# Antibody Fv variants against dynein light chain roadblock

Target, dynein light chain roadblock: MSEVEATLQRINGHTGVLGTIIVNDEGEPVRATTVCNKDGTPVEDQVGTVKQYAELIPQLAQMARNMVRDLDPGNDLNFLRIRSLHHEIMVHSDPEFTLIVIQNPEATE

Starting Fv, numbered sequentially along each chain: VH: QVQLVQSGAEVKKPGASVKVSCKAFGYTFTRYNIHWVRQAPGQGLEWVGWINPLFDVTRYAQKFQGRVTMTRDTSISTAYMELSRLRSDDTAVYYCARDPAATMDRLDSWGQGTMVTVSS VL: DIQMTQSPSSVSASVGDRVTIACQASQYISDELNWYQQRPGKAPQLLIYKASRLHSGVPSRFSGSGSGTDFTLTINSLQPEDFATYYCQQSKFSPWTFGGGTKLEIK

Folding the sequences together gives this model.
Amino acid sequence: MSEVEATLQRINGHTGVLGTIIVNDEGEPVRATTVCNKDGTPVEDQVGTVKQYAELIPQLAQMARNMVRDLDPGNDLNFLRIRSLHHEIMVHSDPEFTLIVIQNPEATE
Amino acid sequence: QVQLVQSGAEVKKPGASVKVSCKAFGYTFTRYNIHWVRQAPGQGLEWVGWINPLFDVTRYAQKFQGRVTMTRDTSISTAYMELSRLRSDDTAVYYCARDPAATMDRLDSWGQGTMVTVSS
Amino acid sequence: DIQMTQSPSSVSASVGDRVTIACQASQYISDELNWYQQRPGKAPQLLIYKASRLHSGVPSRFSGSGSGTDFTLTINSLQPEDFATYYCQQSKFSPWTFGGGTKLEIK
């Protein structure tokens, strides 16, 4: 098991995590766990769901990074957290990859 | 096989407008920003602005603010730059170039350029 | 706006030479500096991004270094196709800005 795969499985094992996706700098999902509904069952369209997160989230995060730099040129974005009615999405970017963690916002940690 | 193909050369009079197109091939259009960069004859490169095709968000260099509009049509994978109230010092080759929207860190493919000549 | 200053403005060299081109930013830009090659009559082409990362398909004789405000492009063992104009460009702050260019000519 690669070090990346072990890290993904560790994150996905935390209470409330519904899925984890890694996206490269070209917008391709390069690793993903099975994305689940809140009840633990896999979502029907894994490929389409992962593709949709991979297209939308990294571009939004880069815009947030640009906003942080515009507000304070000496600052930078560490991570982005989006809380919607049914999900919390945590986003971490490094120079070549974006890590996306999908969570149930109601889960107890 | 990534390719950006621009519209042909234009000759305009001062005060007119020009609209240059940039059609994308060989990649998912909405994954890359499109930047416009111009080069006056014998001169260096000057950034005009960019558009994010997914969200339809634009940013222009202040020098062009009020004279430039960047748009796109995602159904035909095409970006546009319109420059109005043309002056003789707008004479340049106008390039489109793409930038990975997830990183916004490099112009990794360029169109062939569109010569715009402004003369009376 | 961030000023990008390139030196020299031109250089004459022979095939096989090692050439070094400098680029200085007027403010800190960390490693967010790119290098482009423009052959006469052609569009620019990306060589190096993030100061030192070689773009896909670019020969290994090209290398970049630097961080902060001072950056260098090095061409080892110059080839005939390397005679062109080279531009640095910062991508940290809007507007993106280019250096004035360095023309590399055959001696």
């Amino acid at each position: 098991m690669s070090e990346v795969e072990a890290t993904l499985q560790r994150i996905n094992g935390h209470t409330g995590v519904l899925g984890t996706i890694i996206v490269n700098d070209e917008g391709e999902p390069v690793r993903a766990t099975t994305v689940c509904n809140k009840d633990g069952t896999p979502v029907e369209d894994q490929v389409g769901t992962v593709k949709q997160y991979a297209e939308l989230i990294p571009q939004l995060a880069q815009m947030a990074r640009n906003m942080v730099r515009d507000l304070d040129p000496g600052n930078d974005l560490n991570f982005l957290r989006i809380r919607s009615l049914h999900h919390e999405i945590m986003v971490h970017s490094d120079p070549e990859f974006t890590l996306i963690v999908i969570q149930n916002p109601e889960a107890t940690e | 096989q990534v390719q950006l193909v621009q519209s042909g050369a234009e000759v305009k009079k001062p005060g007119a407008s020009v609209k240059v197109s940039c059609k994308a091939f060989g990649y998912t259009f909405t994954r890359y920003n499109i930047h416009w960069v111009r080069q006056a004859p014998g001169q260096g490169l000057e950034w005009v602005g960019w558009i994010n095709p997914l969200f339809d968000v634009t940013r222009y260099a202040q020098k062009f603010q009020g004279r430039v509009t960047m748009t796109r049509d995602t159904s035909i994978s095409t970006a546009y730059m319109e420059l109005s109230r043309l002056r003789s010092d707008d004479t340049a080759v106008y390039y489109c170039a793409r930038d990975p929207a997830a990183t916004m860190d490099r112009l990794d493919s360029w169109g062939q350029g569109t010569m715009v000549t402004v003369s009376s | 706006d961030i000023q990008m200053t390139q030196s020299p403005s031109s250089v004459s060299a022979s095939v096989g030479d090692r050439v070094t081109i400098a680029c200085q930013a007027s403010q800190y830009i960390s490693d967010e500096l790119n290098w482009y090659q423009q052959r006469p009559g052609k569009a620019p082409q990306l060589l190096i991004y993030k100061a030192s990362r070689l773009h896909s398909g670019v020969p290994s004789r090209f290398s970049g270094s630097g961080s902060g405000t001072d950056f260098t492009l090095t061409i080892n063992s110059l080839q005939p196709e390397d005679f062109a104009t080279y531009y640095c460009q910062q991508s940290k702050f809007s507007p993106w800005t280019f250096g004035g260019g360095t023309k590399l000519e055959i001696k």

All structures and binding outcomes here are computed predictions, not measurements.

## Trial 1

With heavy N52V and light K92E, the binder is predicted to fall far below the starting design. Heavy Asn52 originally hydrogen-bonds to target Gln59 and rests against Met63, while light Lys92 lies against target Arg69. The variant has no reliable pose, and the two effects cannot be separated.

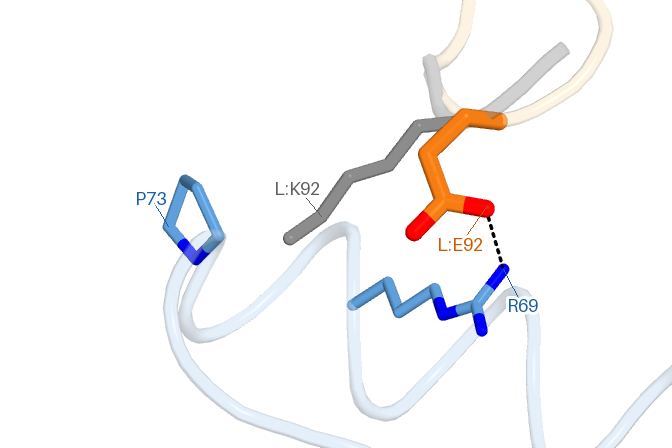
Light K92E near target Arg69 and Pro73, with the old side chain gray, the new one orange and target residues blue. Throughout, dashed lines are the polar contacts of just the one model drawn; the text goes by what most predictions agree on, which may be fewer bonds.

## Trial 2

In silico, light F93L improves affinity over the starting design and is carried forward. Leucine keeps phenylalanine's contact with target Pro73 and adds Arg69, while light Lys92's positive charge no longer sits close to that arginine. The smaller side chain may fit better beside Lys92.

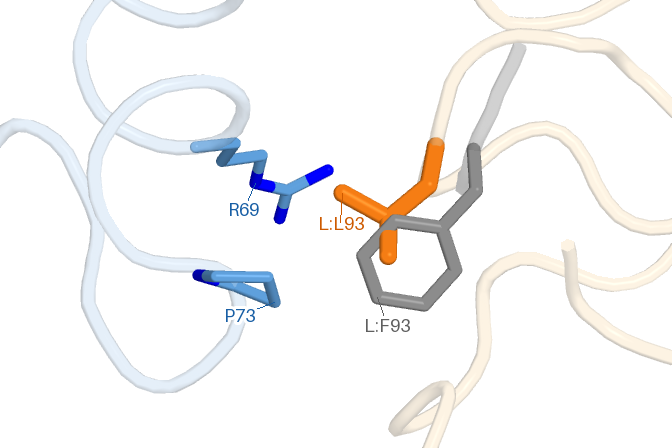
Light F93L beside target Arg69 and Pro73.

## Trial 3

Heavy R31K with light S94K improves predicted engagement over the best design so far, and both are kept. Heavy Lys31 preserves the salt bridge to target Glu28. Light residue 94 grazes target Asn66 instead of Asp70, and light Arg53 gains packing against target Glu96. These small shifts single out neither substitution.

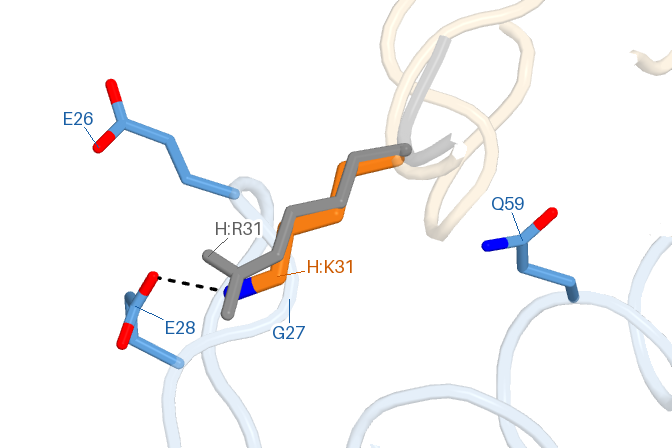
Heavy R31K near target Glu26, Gly27, Glu28 and Gln59.

## Trial 4

Modelled with heavy R106F and light E32R, the binder appears far weaker than the best design so far. Heavy Arg106 ordinarily pairs with target Asp25, and light Glu32 with target Arg69. No dependable pose emerges, plausibly because one complementary charge is removed and the other reversed.

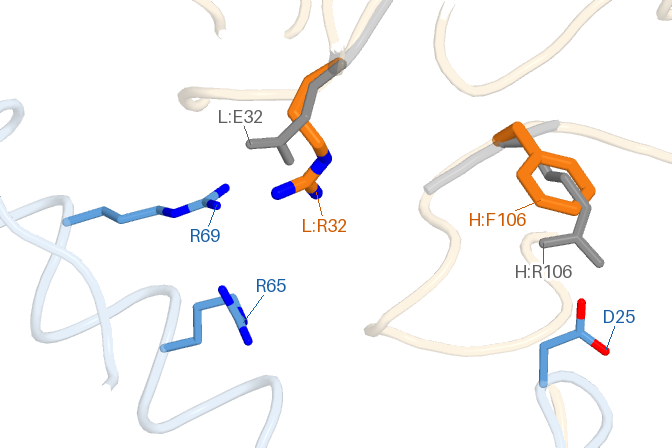
Light E32R and heavy R106F, overlaid on the earlier pose, near target Asp25, Arg65 and Arg69.

## Trial 5

Given heavy A102N and light K94S, the binder is expected to bind about as before, and neither is kept. Heavy Asn102 retains the backbone hydrogen bond to target Gln62 and adds contact with Pro58, while light residue 94 stays marginal. Added packing may offset losses elsewhere, including heavy Arg106's salt bridge to target Asp25.

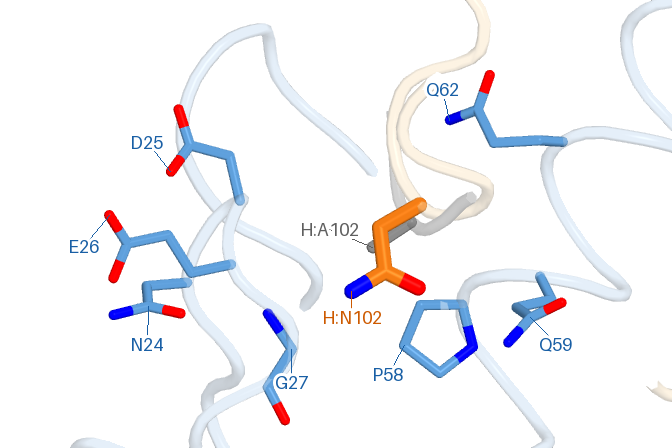
Heavy A102N near target Pro58, Gln59 and Gln62.

## Trial 6

With heavy L54D and light K94D, the binder is predicted to trail the best design so far by a wide margin. Heavy Leu54 ordinarily lies against target Glu55, Leu56 and Gln59, whereas light Lys94 only brushes target Asn66. Aspartate at heavy 54 could sacrifice hydrophobic packing and repel target Glu55, but there is no trustworthy pose to check.

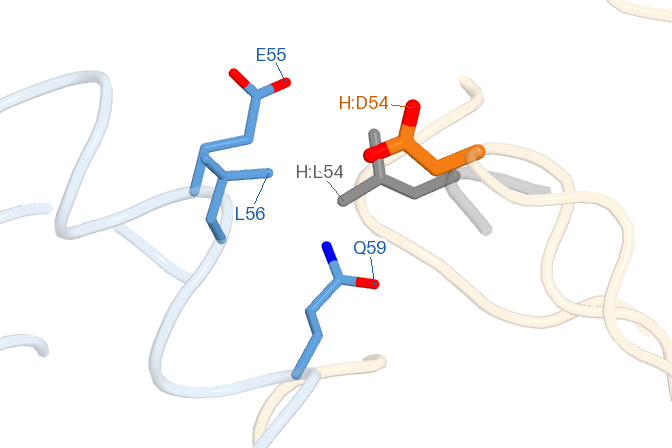
Heavy L54D, overlaid on the earlier pose, near target Glu55, Leu56 and Gln59.

## Trial 7

For heavy R59N with light L93Y, computed affinity declines sharply from the best design so far. Heavy residue 59 loses its salt bridge to target Asp70 and finds no stable replacement. Light residue 93 shifts from target Arg69 to Pro73, and light Lys92's charge again sits near target Arg69. Either substitution could be costly.

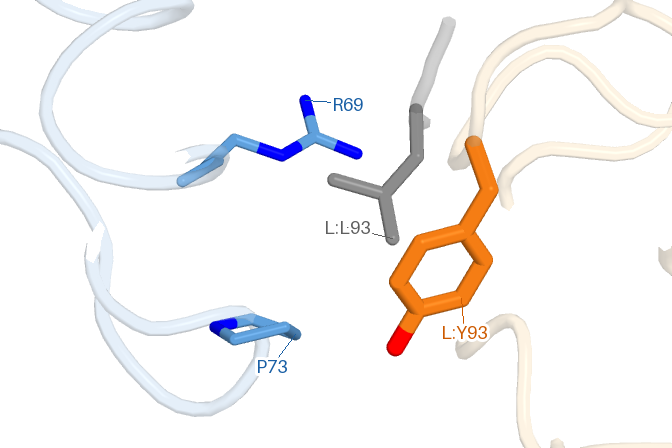
Light L93Y beside target Arg69 and Pro73.

## Trial 8

Light E32A with light L93W greatly reduces predicted engagement relative to the best design so far. Both original residues meet target Arg69, glutamate through a salt bridge and leucine through packing. Removing the charge while adding bulk may disrupt this patch, though the variant cannot be placed with confidence.

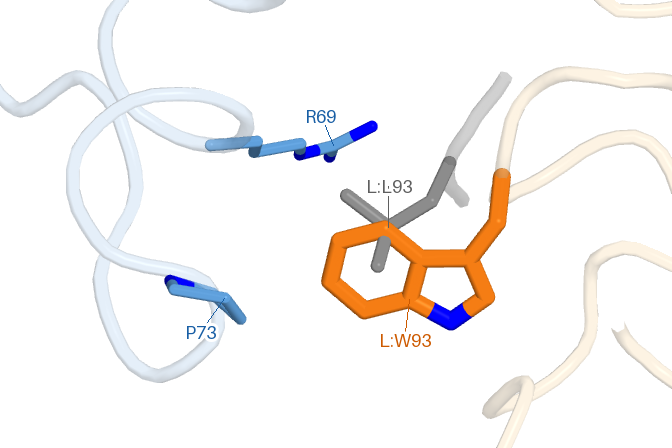
Light L93W beside target Arg69 and Pro73.

## Trial 9

Modelled with light K92D, the binder appears much weaker than the best design so far. Light Lys92 lies against target Arg69, bonds to it through its own backbone, and hydrogen-bonds to the backbone of target Pro73. Aspartate trades these for salt bridges to target Arg65 and Arg69, while light Glu32 loses its bridge to the latter. The new acid may compete with an existing partner while being too short to replace lysine's contacts.

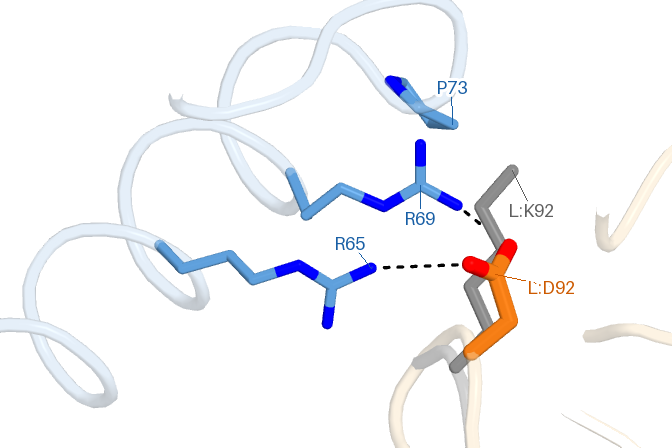
Light K92D near target Arg65, Arg69 and Pro73.

## Trial 10

Given heavy P100N and light L93Q, the binder is expected to bind less readily than the best design so far. Heavy residue 100 goes from skimming target Asp25 to hydrogen-bonding with the Glu26 backbone. However, light Gln93 gives up packing against target Arg69, and heavy Arg106 loses its bridge to target Asp25. The new bond apparently cannot cover the combined losses.

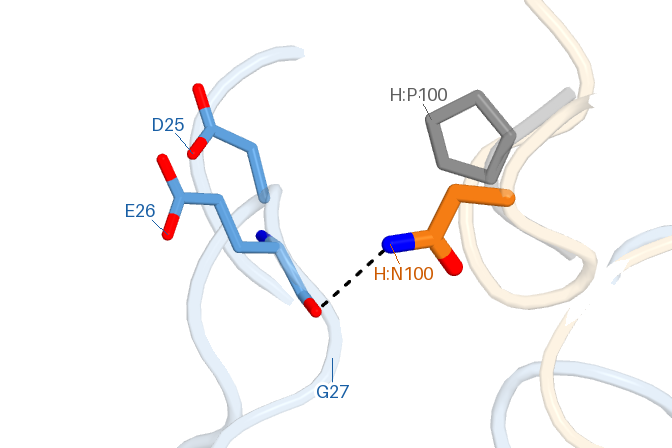
Heavy P100N near target Asp25, Glu26 and Gly27.

## Trial 11

With heavy A101Q, the binder is predicted to perform far worse than the best design so far. Glutamine keeps alanine's contact with target Gln59 and reaches Pro58. Its neighbours, however, lose contacts: heavy Ala102 and Met104 with target Gln62, and heavy Thr103 with target Asp25. Although other hydrogen bonds to target Gln62 form, the extra bulk seems to unseat CDR-H3.

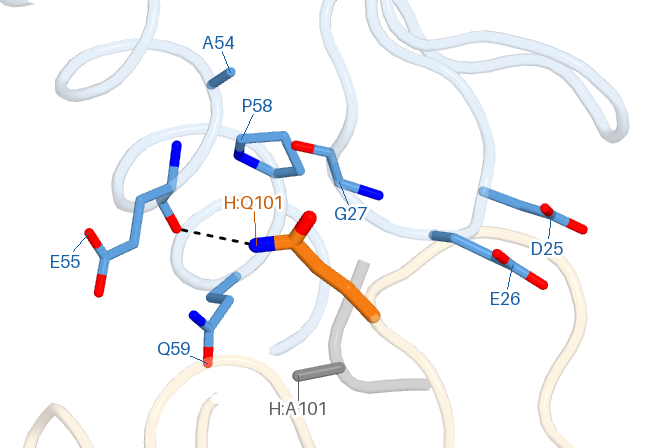
Heavy A101Q near target Asp25, Pro58 and Gln59.

## Trial 12

For heavy N52I with heavy M104F, computed affinity drops steeply from the best design so far. Heavy Asn52 ordinarily bonds to target Gln59, heavy Met104 rests against target Gln62, and both touch target Met63. Isoleucine cannot make that side-chain bond, and phenylalanine is less pliable than methionine. Without a reliable pose, either explanation remains tentative.

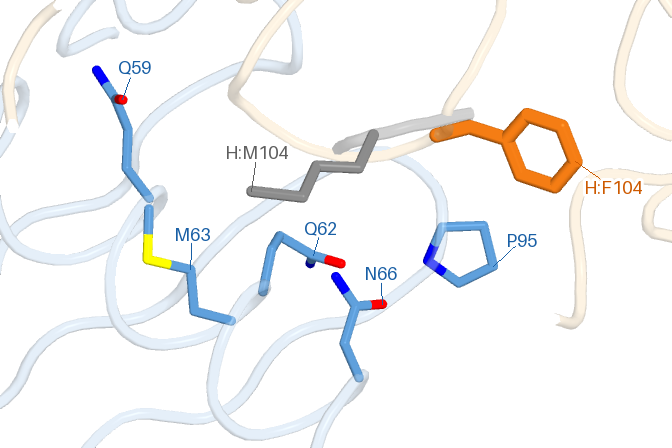
Heavy M104F, overlaid on the earlier pose, near target Gln62, Met63 and Asn66.

## Trial 13

Heavy R106H with light L93W leaves predicted engagement far below the best design so far. Histidine loses arginine's salt bridge to target Asp25. Tryptophan retains contact with target Arg69 and adds Pro73, but light Lys92 loses its packing against that arginine as their charges approach. Both lost pairing and crowding may contribute.

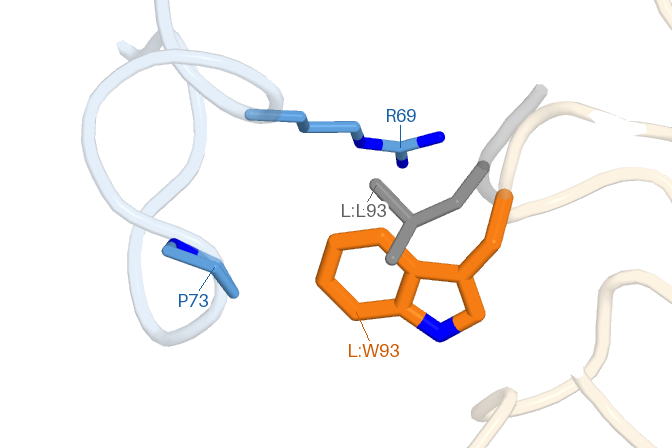
Light L93W near target Arg69 and Pro73.

## Trial 14

Modelled with heavy T103S and light K92R, the binder appears stronger than the best design so far, and both are carried forward. Heavy Ser103 still lies against target Asp25 and now hydrogen-bonds to its backbone. Light Arg92 keeps lysine's contacts and adds a bond to the backbone of target Asn75. Together these bonds may outweigh repulsion from nearby target Arg69.

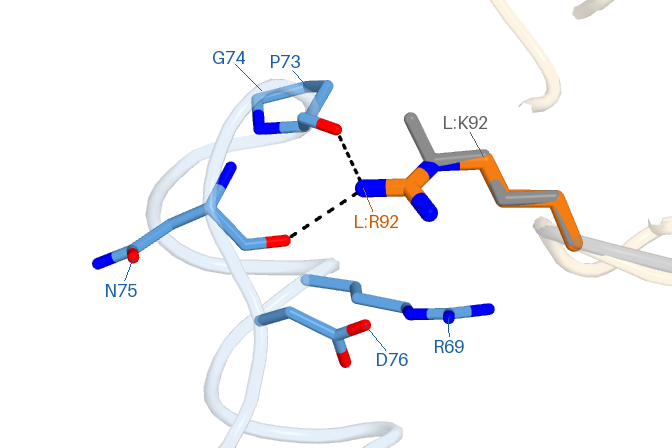
Light K92R near target Arg69, Pro73 and Asn75.

## Trial 15

Given light L93F, the binder is expected to bind about as before, so leucine stays. Packing moves from target Arg69 to Pro73, light Arg92 loses its bond to target Asn75, and heavy Leu54 gains contact with target Leu56. Leucine's advantage in trial 2 may therefore depend on its neighbours, which have since changed.

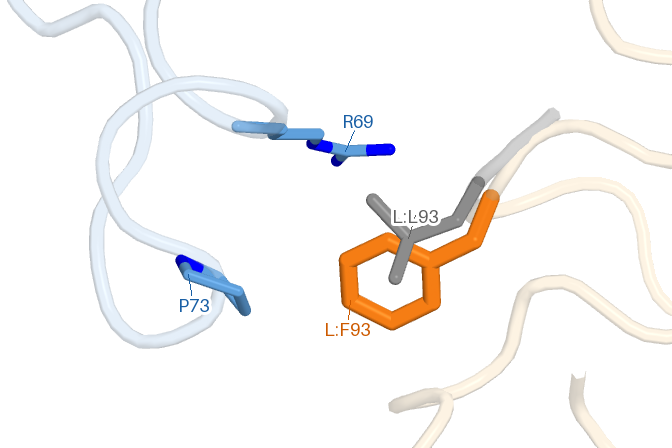
Light L93F beside target Arg69 and Pro73.

## Trial 16

With heavy A102Q, the binder is predicted to underperform the best design so far. The backbone bond to target Gln62 survives, and glutamine adds packing against target Gly27, Pro58 and Gln59, but heavy Ser103 loses its packing against target Asp25. Glutamine may crowd the loop more than the shorter asparagine tolerated in trial 5's pair.

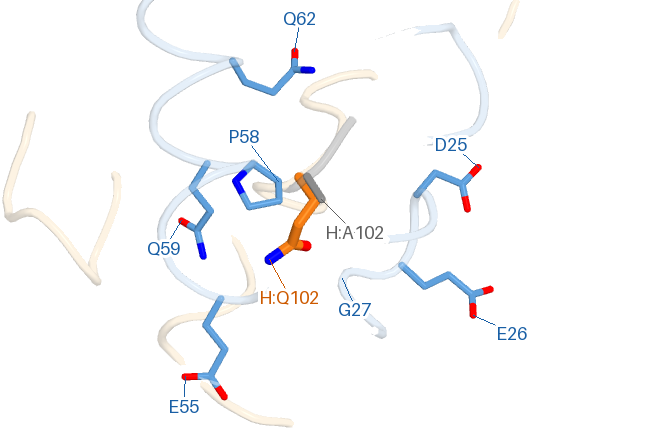
Heavy A102Q near target Gly27, Pro58, Gln59 and Gln62.

## Trial 17

For heavy L54Y with light K94F, computed affinity is on par with the best design so far, and neither is kept. Heavy Tyr54 stays against target Glu55 and exchanges Gln59 for Leu56, while light Phe94 makes fuller contact with target Asn66. Heavy Phe55 and Val57 lose some packing, perhaps cancelling the gains.

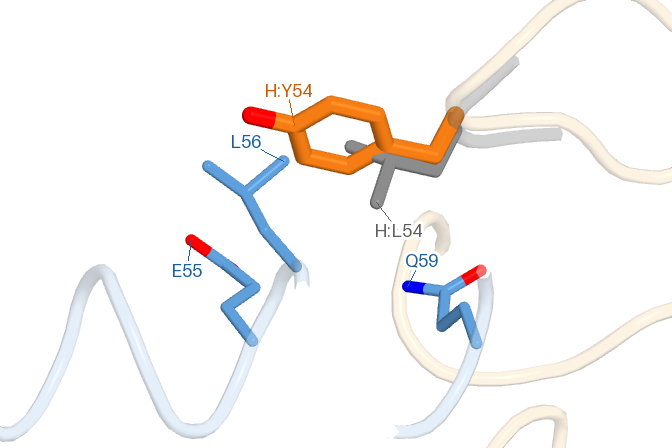
Heavy L54Y near target Glu55, Leu56 and Gln59.

## What the target wants from a binder

The overall best design, from trial 14, carries heavy R31K and T103S with light K92R, F93L and S94K. It has a confidently modelled interface and is predicted to bind far better than the start.

Final sequence: VH: QVQLVQSGAEVKKPGASVKVSCKAFGYTFTKYNIHWVRQAPGQGLEWVGWINPLFDVTRYAQKFQGRVTMTRDTSISTAYMELSRLRSDDTAVYYCARDPAASMDRLDSWGQGTMVTVSS VL: DIQMTQSPSSVSASVGDRVTIACQASQYISDELNWYQQRPGKAPQLLIYKASRLHSGVPSRFSGSGSGTDFTLTINSLQPEDFATYYCQQSRLKPWTFGGGTKLEIK

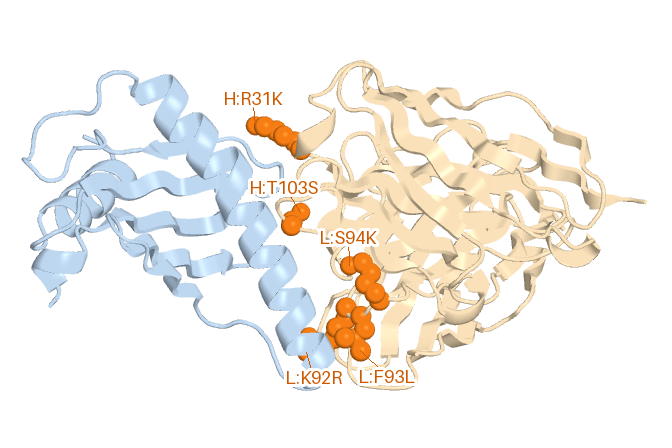
The final complex, with the target pale blue, the binder pale orange and side chains that differ from the start as orange spheres.

Along the target's helical face from Glu55 to Met63, the predictions favor a hydrogen-bonding heavy Asn52 amid hydrophobic heavy residues 54, 55, 57 and 104. They prefer small side chains at heavy 101 to 103, near target Gln59, Gln62 and Asp25.

Around this centre, favored designs match charges: heavy Lys31, Arg59 and Arg106 meet target Glu28, Asp70 and Asp25 respectively, light Arg53 meets target Glu96, and light Glu32 meets target Arg65 and Arg69. Light 92 suits a long, basic hydrogen-bond donor that reaches the target backbone around Pro73. With arginine there, light 93 accepts leucine or phenylalanine, and light 94 appears fairly tolerant.

The predictions most clearly disfavor aspartate at light 92 and glutamine at heavy 101 or, less severely, 102, despite the new contacts each makes. Paired substitutions also argue, less directly, against removing the charges at heavy 59, heavy 106 or light 32, making heavy 52 hydrophobic or heavy 54 acidic, and placing phenylalanine at heavy 104 or tyrosine, tryptophan or glutamine at light 93.